# Substitutions in a nanobody designed against a HigA antidote protein

The target is a HigA-family addiction module antidote protein from Oceanospirillaceae.

Target sequence: MQILANAPSVGDIIHELYLKPTHLSVEGAAELCGIPLEQFQRILDGSETIGYELSYKLAQGFKTSYTFWLHLAQDHQTESVTHTEPTSQDDSDVSN

Starting nanobody, numbered sequentially along the chain: EVQLVESGGGLVQAGGSLRLSCVASGIISDNSALAWYRQPPGNERDWVATIFRDSSIYADSVKGRFTVSRDNAKNTLYLQMNSLEPEDTATYYCWDNNNDIWGQGTLVTVSS

In silico complex, binder last:
């Protein structure tokens, strides 16, 4: 696997390729994807982990493949900026 | 299957221009993001630009100097590079996000 630098974040892609060109509000985009606004804001600022479920929601709202979002999230998650030591395991209960 | 082939690289003096092409040998979906990356000698592959449908974004280091475009009828991605600087010297690669495939690269050398 090639090491990639400076890849755009999921938030950068949403903002530059979807929000700006269509003049869609953050609230409107969250509604389009069926994602709660607070969670959508975390997606934009990079503090939300993008897994299978969110990739599917983004794909449905923005009419892409879901792999587009998964690959984009993996490429951006390249720096070892995990300066915080791993905490004990925490279950993220994600309701449907 | 899709294969990507870059071309258009070469030696150019600082301040000059080059246009790179990336021809796909298969069908590229409008729902795929296409990107240019570059790898300077001895360094990691560095993002340059991404295009999705009619929208594009650029790395700060190339904004205003480089333009990415696509011609769906020809299955071709372009990178127009203007005002080239020695630090633009690199092997340039195209990438198809949805299929996670890369071209072989084309070398651009910018002399001072």

All structures and binding effects here are computed estimates that only experiments could confirm.

## Mutant 1: N98R

Problem: How does N98R, in the binder's CDR3, affect predicted binding?

Solution: Predicted binding is weaker. Asn98 hydrogen-bonds to Ser65 in a target loop, whereas the mutant cannot be placed reliably on the target. Arginine may be too long to reproduce that bond. The starting design remains the parent sequence.

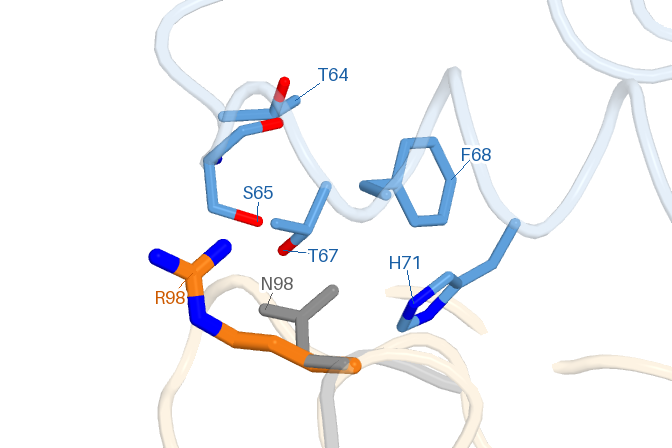
N98R near target Ser65, Thr67 and Phe68, with the old side chain gray, the new one orange and target residues blue. Here and below, any dashes link polar atoms that lie close in one sampled model; the text goes by what most predictions agree on, which may be fewer bonds.

## Mutant 2: N98L

Problem: What happens with N98L, which puts a nonpolar side chain at the same position?

Solution: The mutant ranks lower and is dropped. Leucine is close to asparagine in size, but its side chain cannot hydrogen-bond to target Ser65. That may explain why no dependable binding mode emerges.

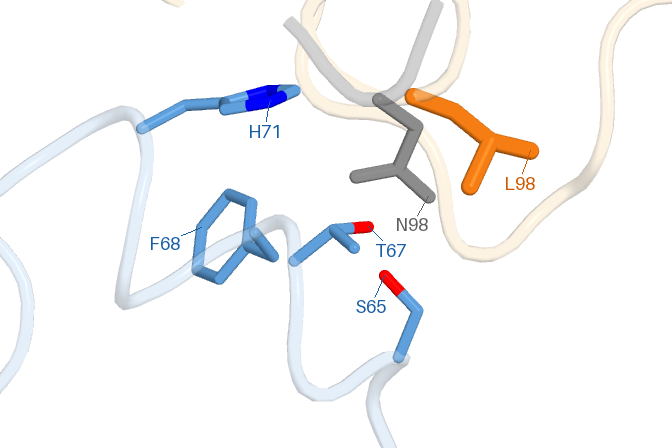
N98L beside target Ser65, Phe68 and His71.

## Mutant 3: I57R

Problem: Does I57R, in CDR2, help or hurt?

Solution: It is predicted to be deleterious. Ile57 rests against target Pro8 and Glu16. Arginine could in principle pair with the glutamate, but the modelled complex is too uncertain to support this. The parent sequence keeps Ile57.

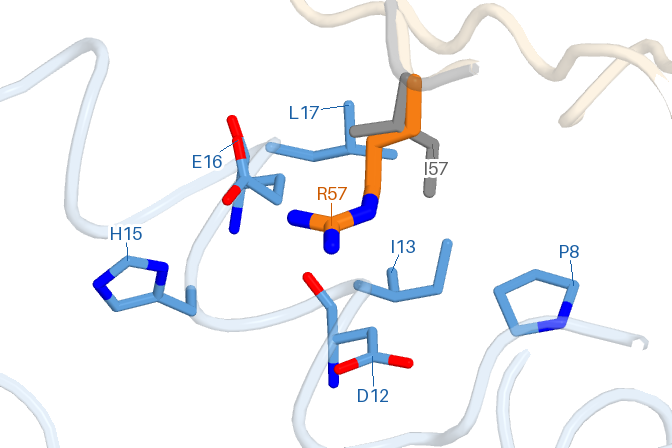
I57R near target Pro8, Glu16 and Leu17.

## Mutant 4: F52Y, S56D, N98H

Problem: How do F52Y and S56D in CDR2 fare with N98H in CDR3?

Solution: Together they rank lower and are discarded. Binder Phe52 lies against target Leu17, Tyr18, Thr64 and Phe68, Ser56 grazes Leu17, and Asn98 bonds to Ser65. A new hydroxyl and charge may suit the largely nonpolar patch poorly, but the mutant's placement is unreliable and no substitution can be singled out.

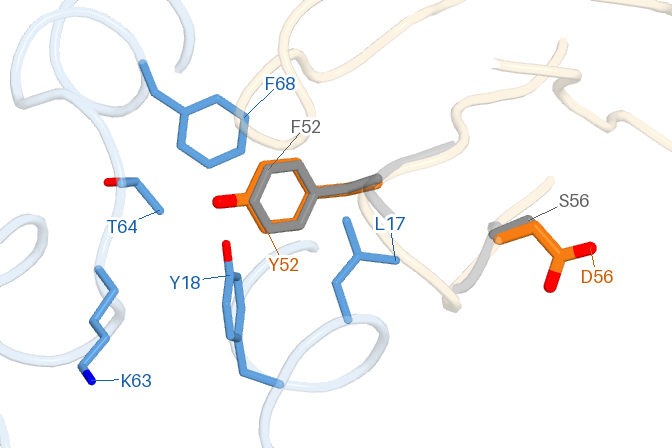
F52Y and S56D near target Leu17, Tyr18 and Phe68.

## Mutant 5: I57V

Problem: What is the effect of shortening a CDR2 side chain with I57V?

Solution: Predicted binding is weaker, so Ile57 stays. Valine may not reach target Pro8 and Glu16 as well, although the model gives no trustworthy arrangement in which to check.

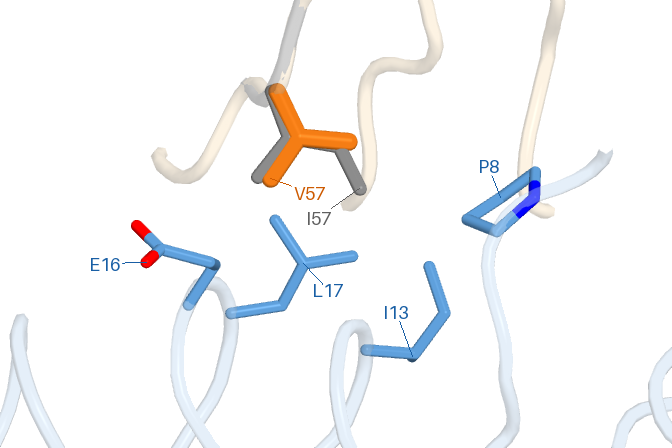
I57V beside target Pro8, Ile13 and Glu16.

## Mutant 6: S55Y, N97M, N98K

Problem: What follows from S55Y in CDR2 plus N97M and N98K in CDR3?

Solution: The set is predicted to be deleterious and is not retained. Binder Ser55 touches target Leu17, Asn97 meets Phe68 and makes a backbone hydrogen bond to His71, and Asn98 bonds to Ser65. All the replacements are larger, but with the mutant's position unresolved, crowding is only a guess.

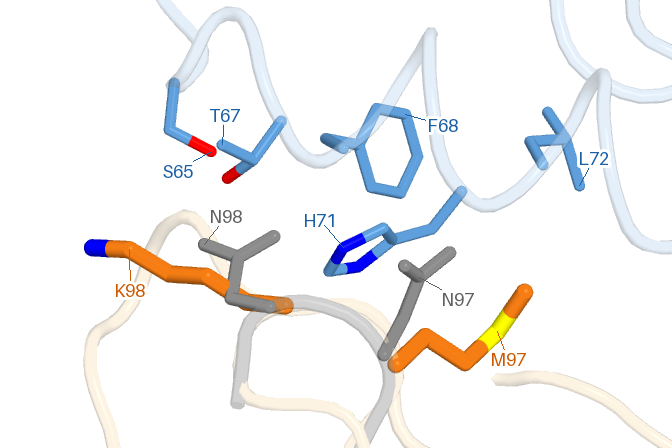
N98K and N97M near target Ser65, Phe68 and His71.

## Mutant 7: F52S, I57T, D100P

Problem: Where does a mutant with F52S and I57T in CDR2 and D100P in CDR3 rank?

Solution: It ranks lower, leaving the parent sequence unchanged. Serine and threonine remove nonpolar surface that faced target Leu17, Phe68 and Pro8. Proline constrains the loop where Asp100 brushes target His71. Either effect could explain why the complex is poorly defined.

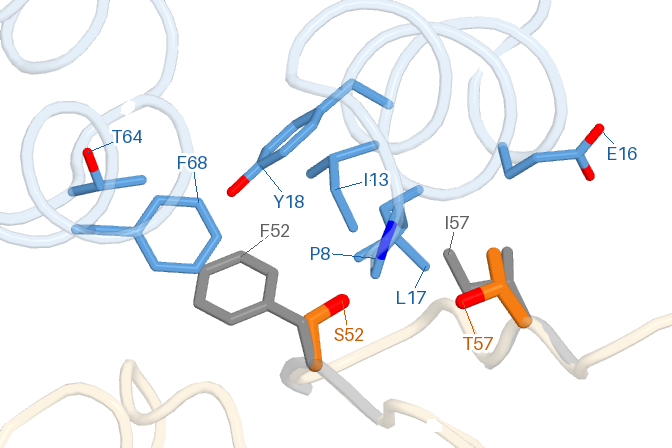
F52S and I57T near target Pro8, Leu17 and Phe68.

## Mutant 8: F52I

Problem: What does F52I alone do in CDR2?

Solution: Predicted binding is stronger. Ile52 keeps the contacts with target Leu17 and Tyr18 while giving up those with Thr64 and Phe68. Lost contacts do not explain a gain, though a compact hydrophobic side chain may let the binder settle better against these helices. This mutant becomes the parent sequence.

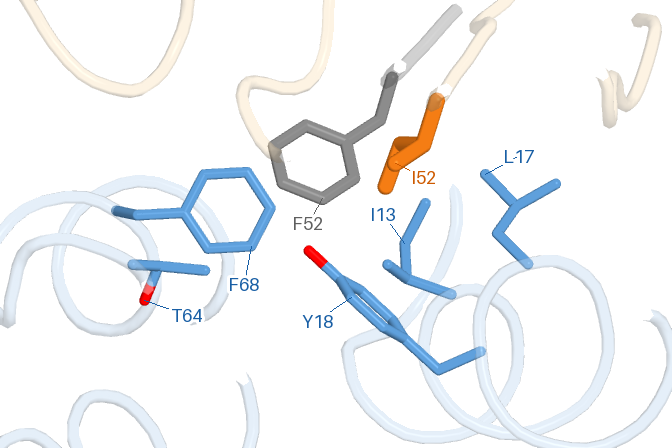
F52I among target Ile13, Leu17, Tyr18 and Phe68.

## Mutant 9: I57F

Problem: With Ile52 in place, how does I57F in CDR2 fare?

Solution: It ranks far lower and is set aside. Ile57 now contacts target Pro8, Glu16 and Leu17, and no credible binding mode is found with phenylalanine. The rigid ring may not fit the way this parent sequence sits on the target.

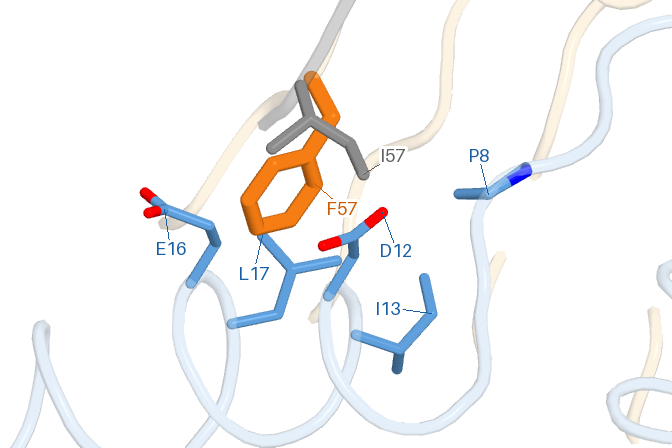
I57F near target Pro8, Ile13, Glu16 and Leu17.

## Mutant 10: A33V, S56I, N98H

Problem: What results from A33V, S56I and N98H, one in each CDR?

Solution: Predicted binding is much weaker, and none is kept. Binder Ala33 touches target Phe68, and Ser56 skims Leu17. Asn98 bonds to Ser65, touches Phe68 and makes a backbone hydrogen bond to Thr67. Branched side chains might crowd the first two sites, but the mutant's geometry is too doubtful to assign a cause.

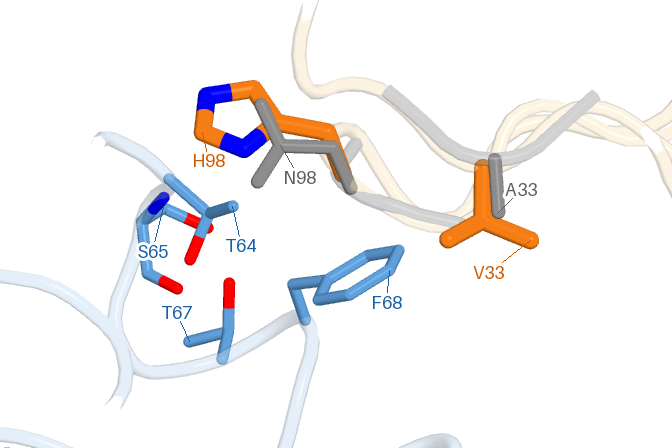
N98H and A33V near target Ser65, Thr67 and Phe68.

## Mutant 11: N31D, A33T, T50P

Problem: How does the binder respond to N31D and A33T in CDR1 with T50P in CDR2?

Solution: The trio is predicted to be strongly deleterious and is dropped. Asn31 hydrogen-bonds to the backbone of target Lys63, and aspartate cannot act as a donor there. Threonine adds a polar group beside target Phe68, while proline may distort the backbone where Thr50 lightly meets Pro8, Ile13 and Leu17. These remain possibilities, since the mutant has no well-determined placement.

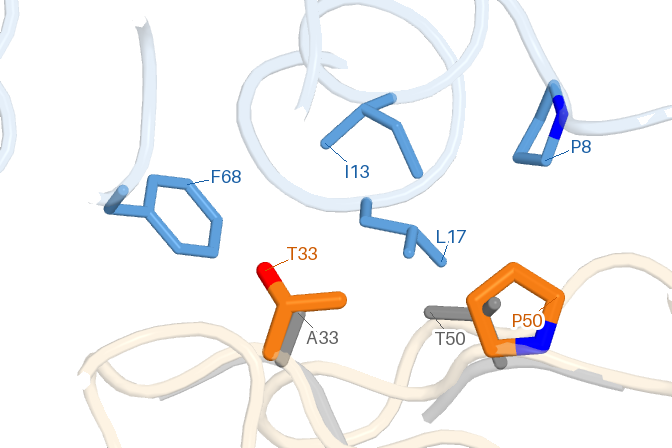
T50P and A33T near target Pro8, Leu17 and Phe68.

## Mutant 12: I57F, N97Y, N98H

Problem: What happens when I57F in CDR2 joins N97Y and N98H in CDR3?

Solution: The mutant ranks far higher and becomes the parent sequence. The binder shifts on the target. Phe57 keeps isoleucine's contacts with target Pro8, Glu16 and Leu17 and also reaches Gln2, Leu4 and Ile13, bridging the N-terminal strand and a helix. Tyr97 retains the Phe68 contact and backbone bond to His71, and adds Leu72. His98 preserves asparagine's interactions with Ser65, Thr67 and Phe68 and gains a backbone bond to His71.

Elsewhere, binder Tyr37 trades target Leu4 for His76, Trp47 picks up Leu4, and Thr50 settles against Pro8. Binder Asn31 and Arg45 lose their bonds to the backbones of target Lys63 and Ala5, respectively.

I57F alone ranked far lower, and N98H appeared in two lower-ranked mutants, so the larger rings probably depend on the shifted arrangement. No substitution can take sole credit.

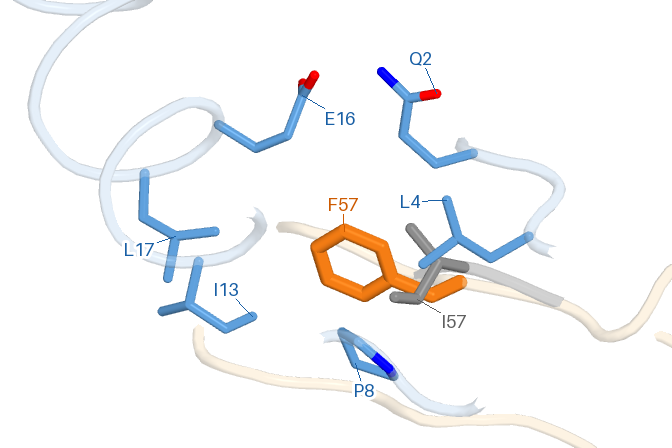
I57F among target Gln2, Leu4, Pro8, Ile13, Glu16 and Leu17.

## Mutant 13: S56T

Problem: How much does the added methyl group of S56T matter in CDR2?

Solution: Predicted binding is much weaker, so Ser56 stays. Its backbone hydrogen-bonds to the backbone of target Gln2, whereas Thr56 makes no lasting contact. The binder moves, and its Tyr58 loses target Ile3. Branching close to the backbone may disfavor the shape needed to pair with the target's strand.

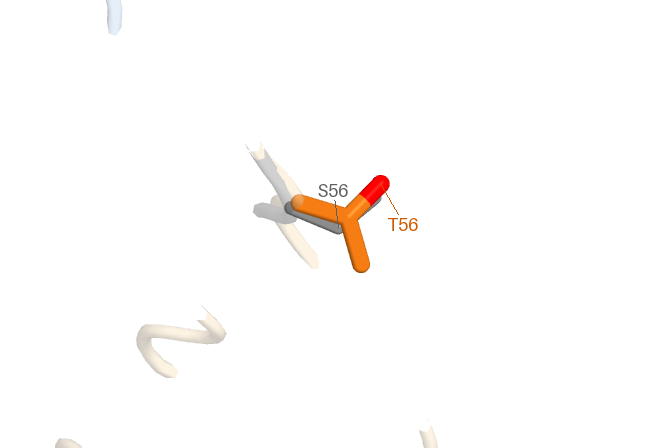
Close-up of S56T, with no target residue near enough to be drawn.

## Mutant 14: S55V

Problem: What about the neighboring CDR2 substitution S55V?

Solution: It is predicted to be neutral. Serine and valine both touch target Leu17, and the extra nonpolar surface brings no evident advantage. The parent sequence keeps Ser55.

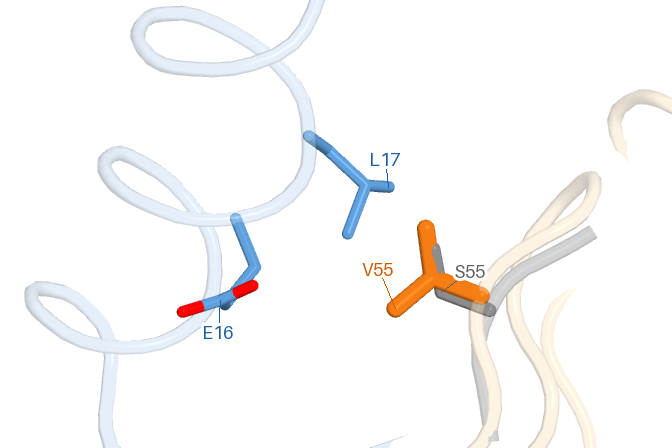
S55V beside target Glu16 and Leu17.

## Mutant 15: Y58H

Problem: How does exchanging one CDR2 ring for another, with Y58H, affect the ranking?

Solution: The mutant ranks far lower and is discarded. Tyr58 lies against target Met1 and Ile3, and its backbone pairs with those of Gln2 and Leu4. His58 holds no persistent contact. As the binder shifts, its Trp47 loses Leu4, and its Ser56 and Phe57 both lose Gln2. The larger, less polar tyrosine ring probably helps hold the target's strand in place.

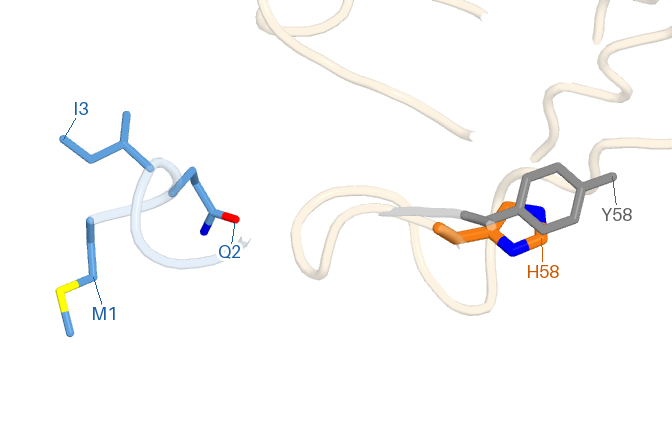
Y58H near target Met1, Gln2 and Ile3.

## Mutant 16: Y97L

Problem: What is the effect of Y97L in CDR3?

Solution: It is predicted to be strongly deleterious, and Tyr97 is retained. Tyrosine contacts target Phe68 and Leu72 and makes a backbone bond to His71, while the leucine mutant cannot be positioned with confidence. Hydrophobicity alone seems insufficient in this parent sequence, so the ring's shape or its hydroxyl may matter.

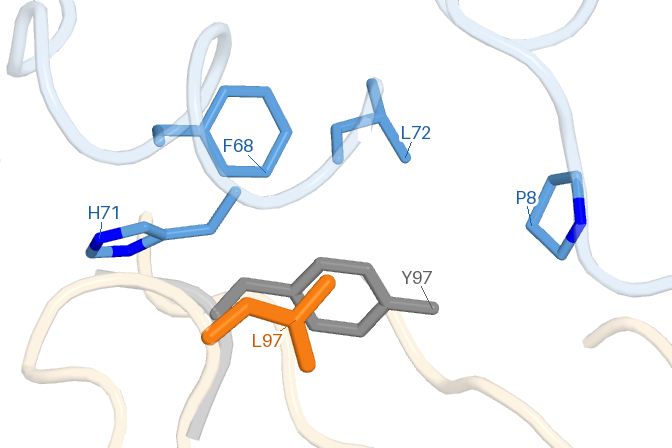
Y97L near target Phe68, His71 and Leu72.

## Mutant 17: T50L, H98Q, D100E

Problem: How does T50L in CDR2 perform alongside H98Q and D100E in CDR3?

Solution: Predicted binding is much weaker, and the parent sequence stands. Thr50 sits against target Pro8, but Leu50 only brushes Pro8, Ile13 and Leu72. Gln98 keeps the Ser65 bond while losing histidine's Phe68 contact and backbone bonds to Thr67 and His71. Glu100 keeps aspartate's His71 contact and adds a hydrogen bond to Thr67.

The binder also shifts. Its Tyr37 exchanges target His76 for a bond to Asp75, its Glu44 reaches His83, and its Tyr97 leans on His71. Meanwhile, binder Ile52 loses Ile13 and Ser56 loses its bond to Gln2. The new contacts apparently fail to offset the losses, though the substitutions cannot be judged separately.

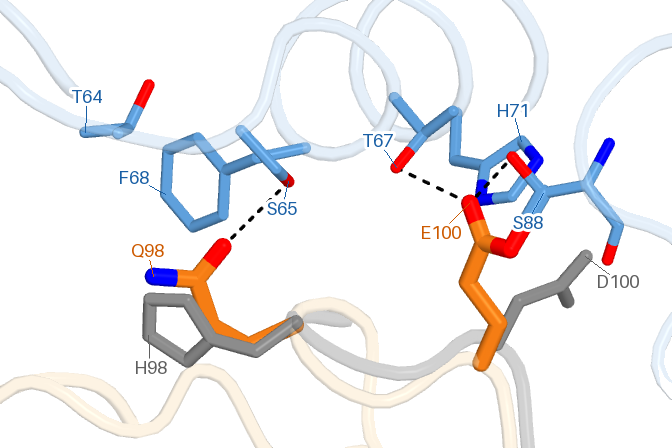
H98Q and D100E near target Ser65, Thr67, Phe68 and His71.

## What the predictions favor

The best design is mutant 12, which carries F52I, I57F, N97Y and N98H. It ranks far higher than the starting design, and its interface is predicted with confidence.

Final sequence: EVQLVESGGGLVQAGGSLRLSCVASGIISDNSALAWYRQPPGNERDWVATIIRDSSFYADSVKGRFTVSRDNAKNTLYLQMNSLEPEDTATYYCWDYHNDIWGQGTLVTVSS

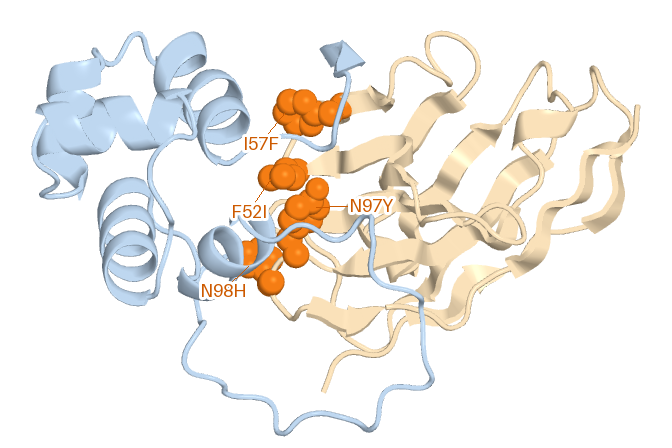
The whole final complex, with the target pale blue, the binder pale orange and side chains that differ from the start as orange spheres.

At the target's N-terminus, the predictions favor backbone pairing with Gln2 and Leu4 through binder Ser56, Tyr58 and Asp60. Position 56 suits a small, unbranched serine, and position 58 a large ring covering target Met1 and Ile3. Framework Trp47 lies along target Leu4 and Asn6 to Pro8.

Against target Ile13 and Leu17, they favor a compact hydrophobic Ile52 and an aromatic Phe57, the latter only in company with the CDR3 substitutions. Position 55 accepts serine or valine.

Around target Ser65 to Leu72, they favor Tyr97 against Phe68 and Leu72, with His98 offering both a ring and a hydrogen bond to Ser65.

The substitutions to avoid in the final design are threonine at 56, histidine at 58 and leucine at 97. Arginine or valine at 57 and arginine or leucine at 98 are also disfavored, although they were tested only in the starting design.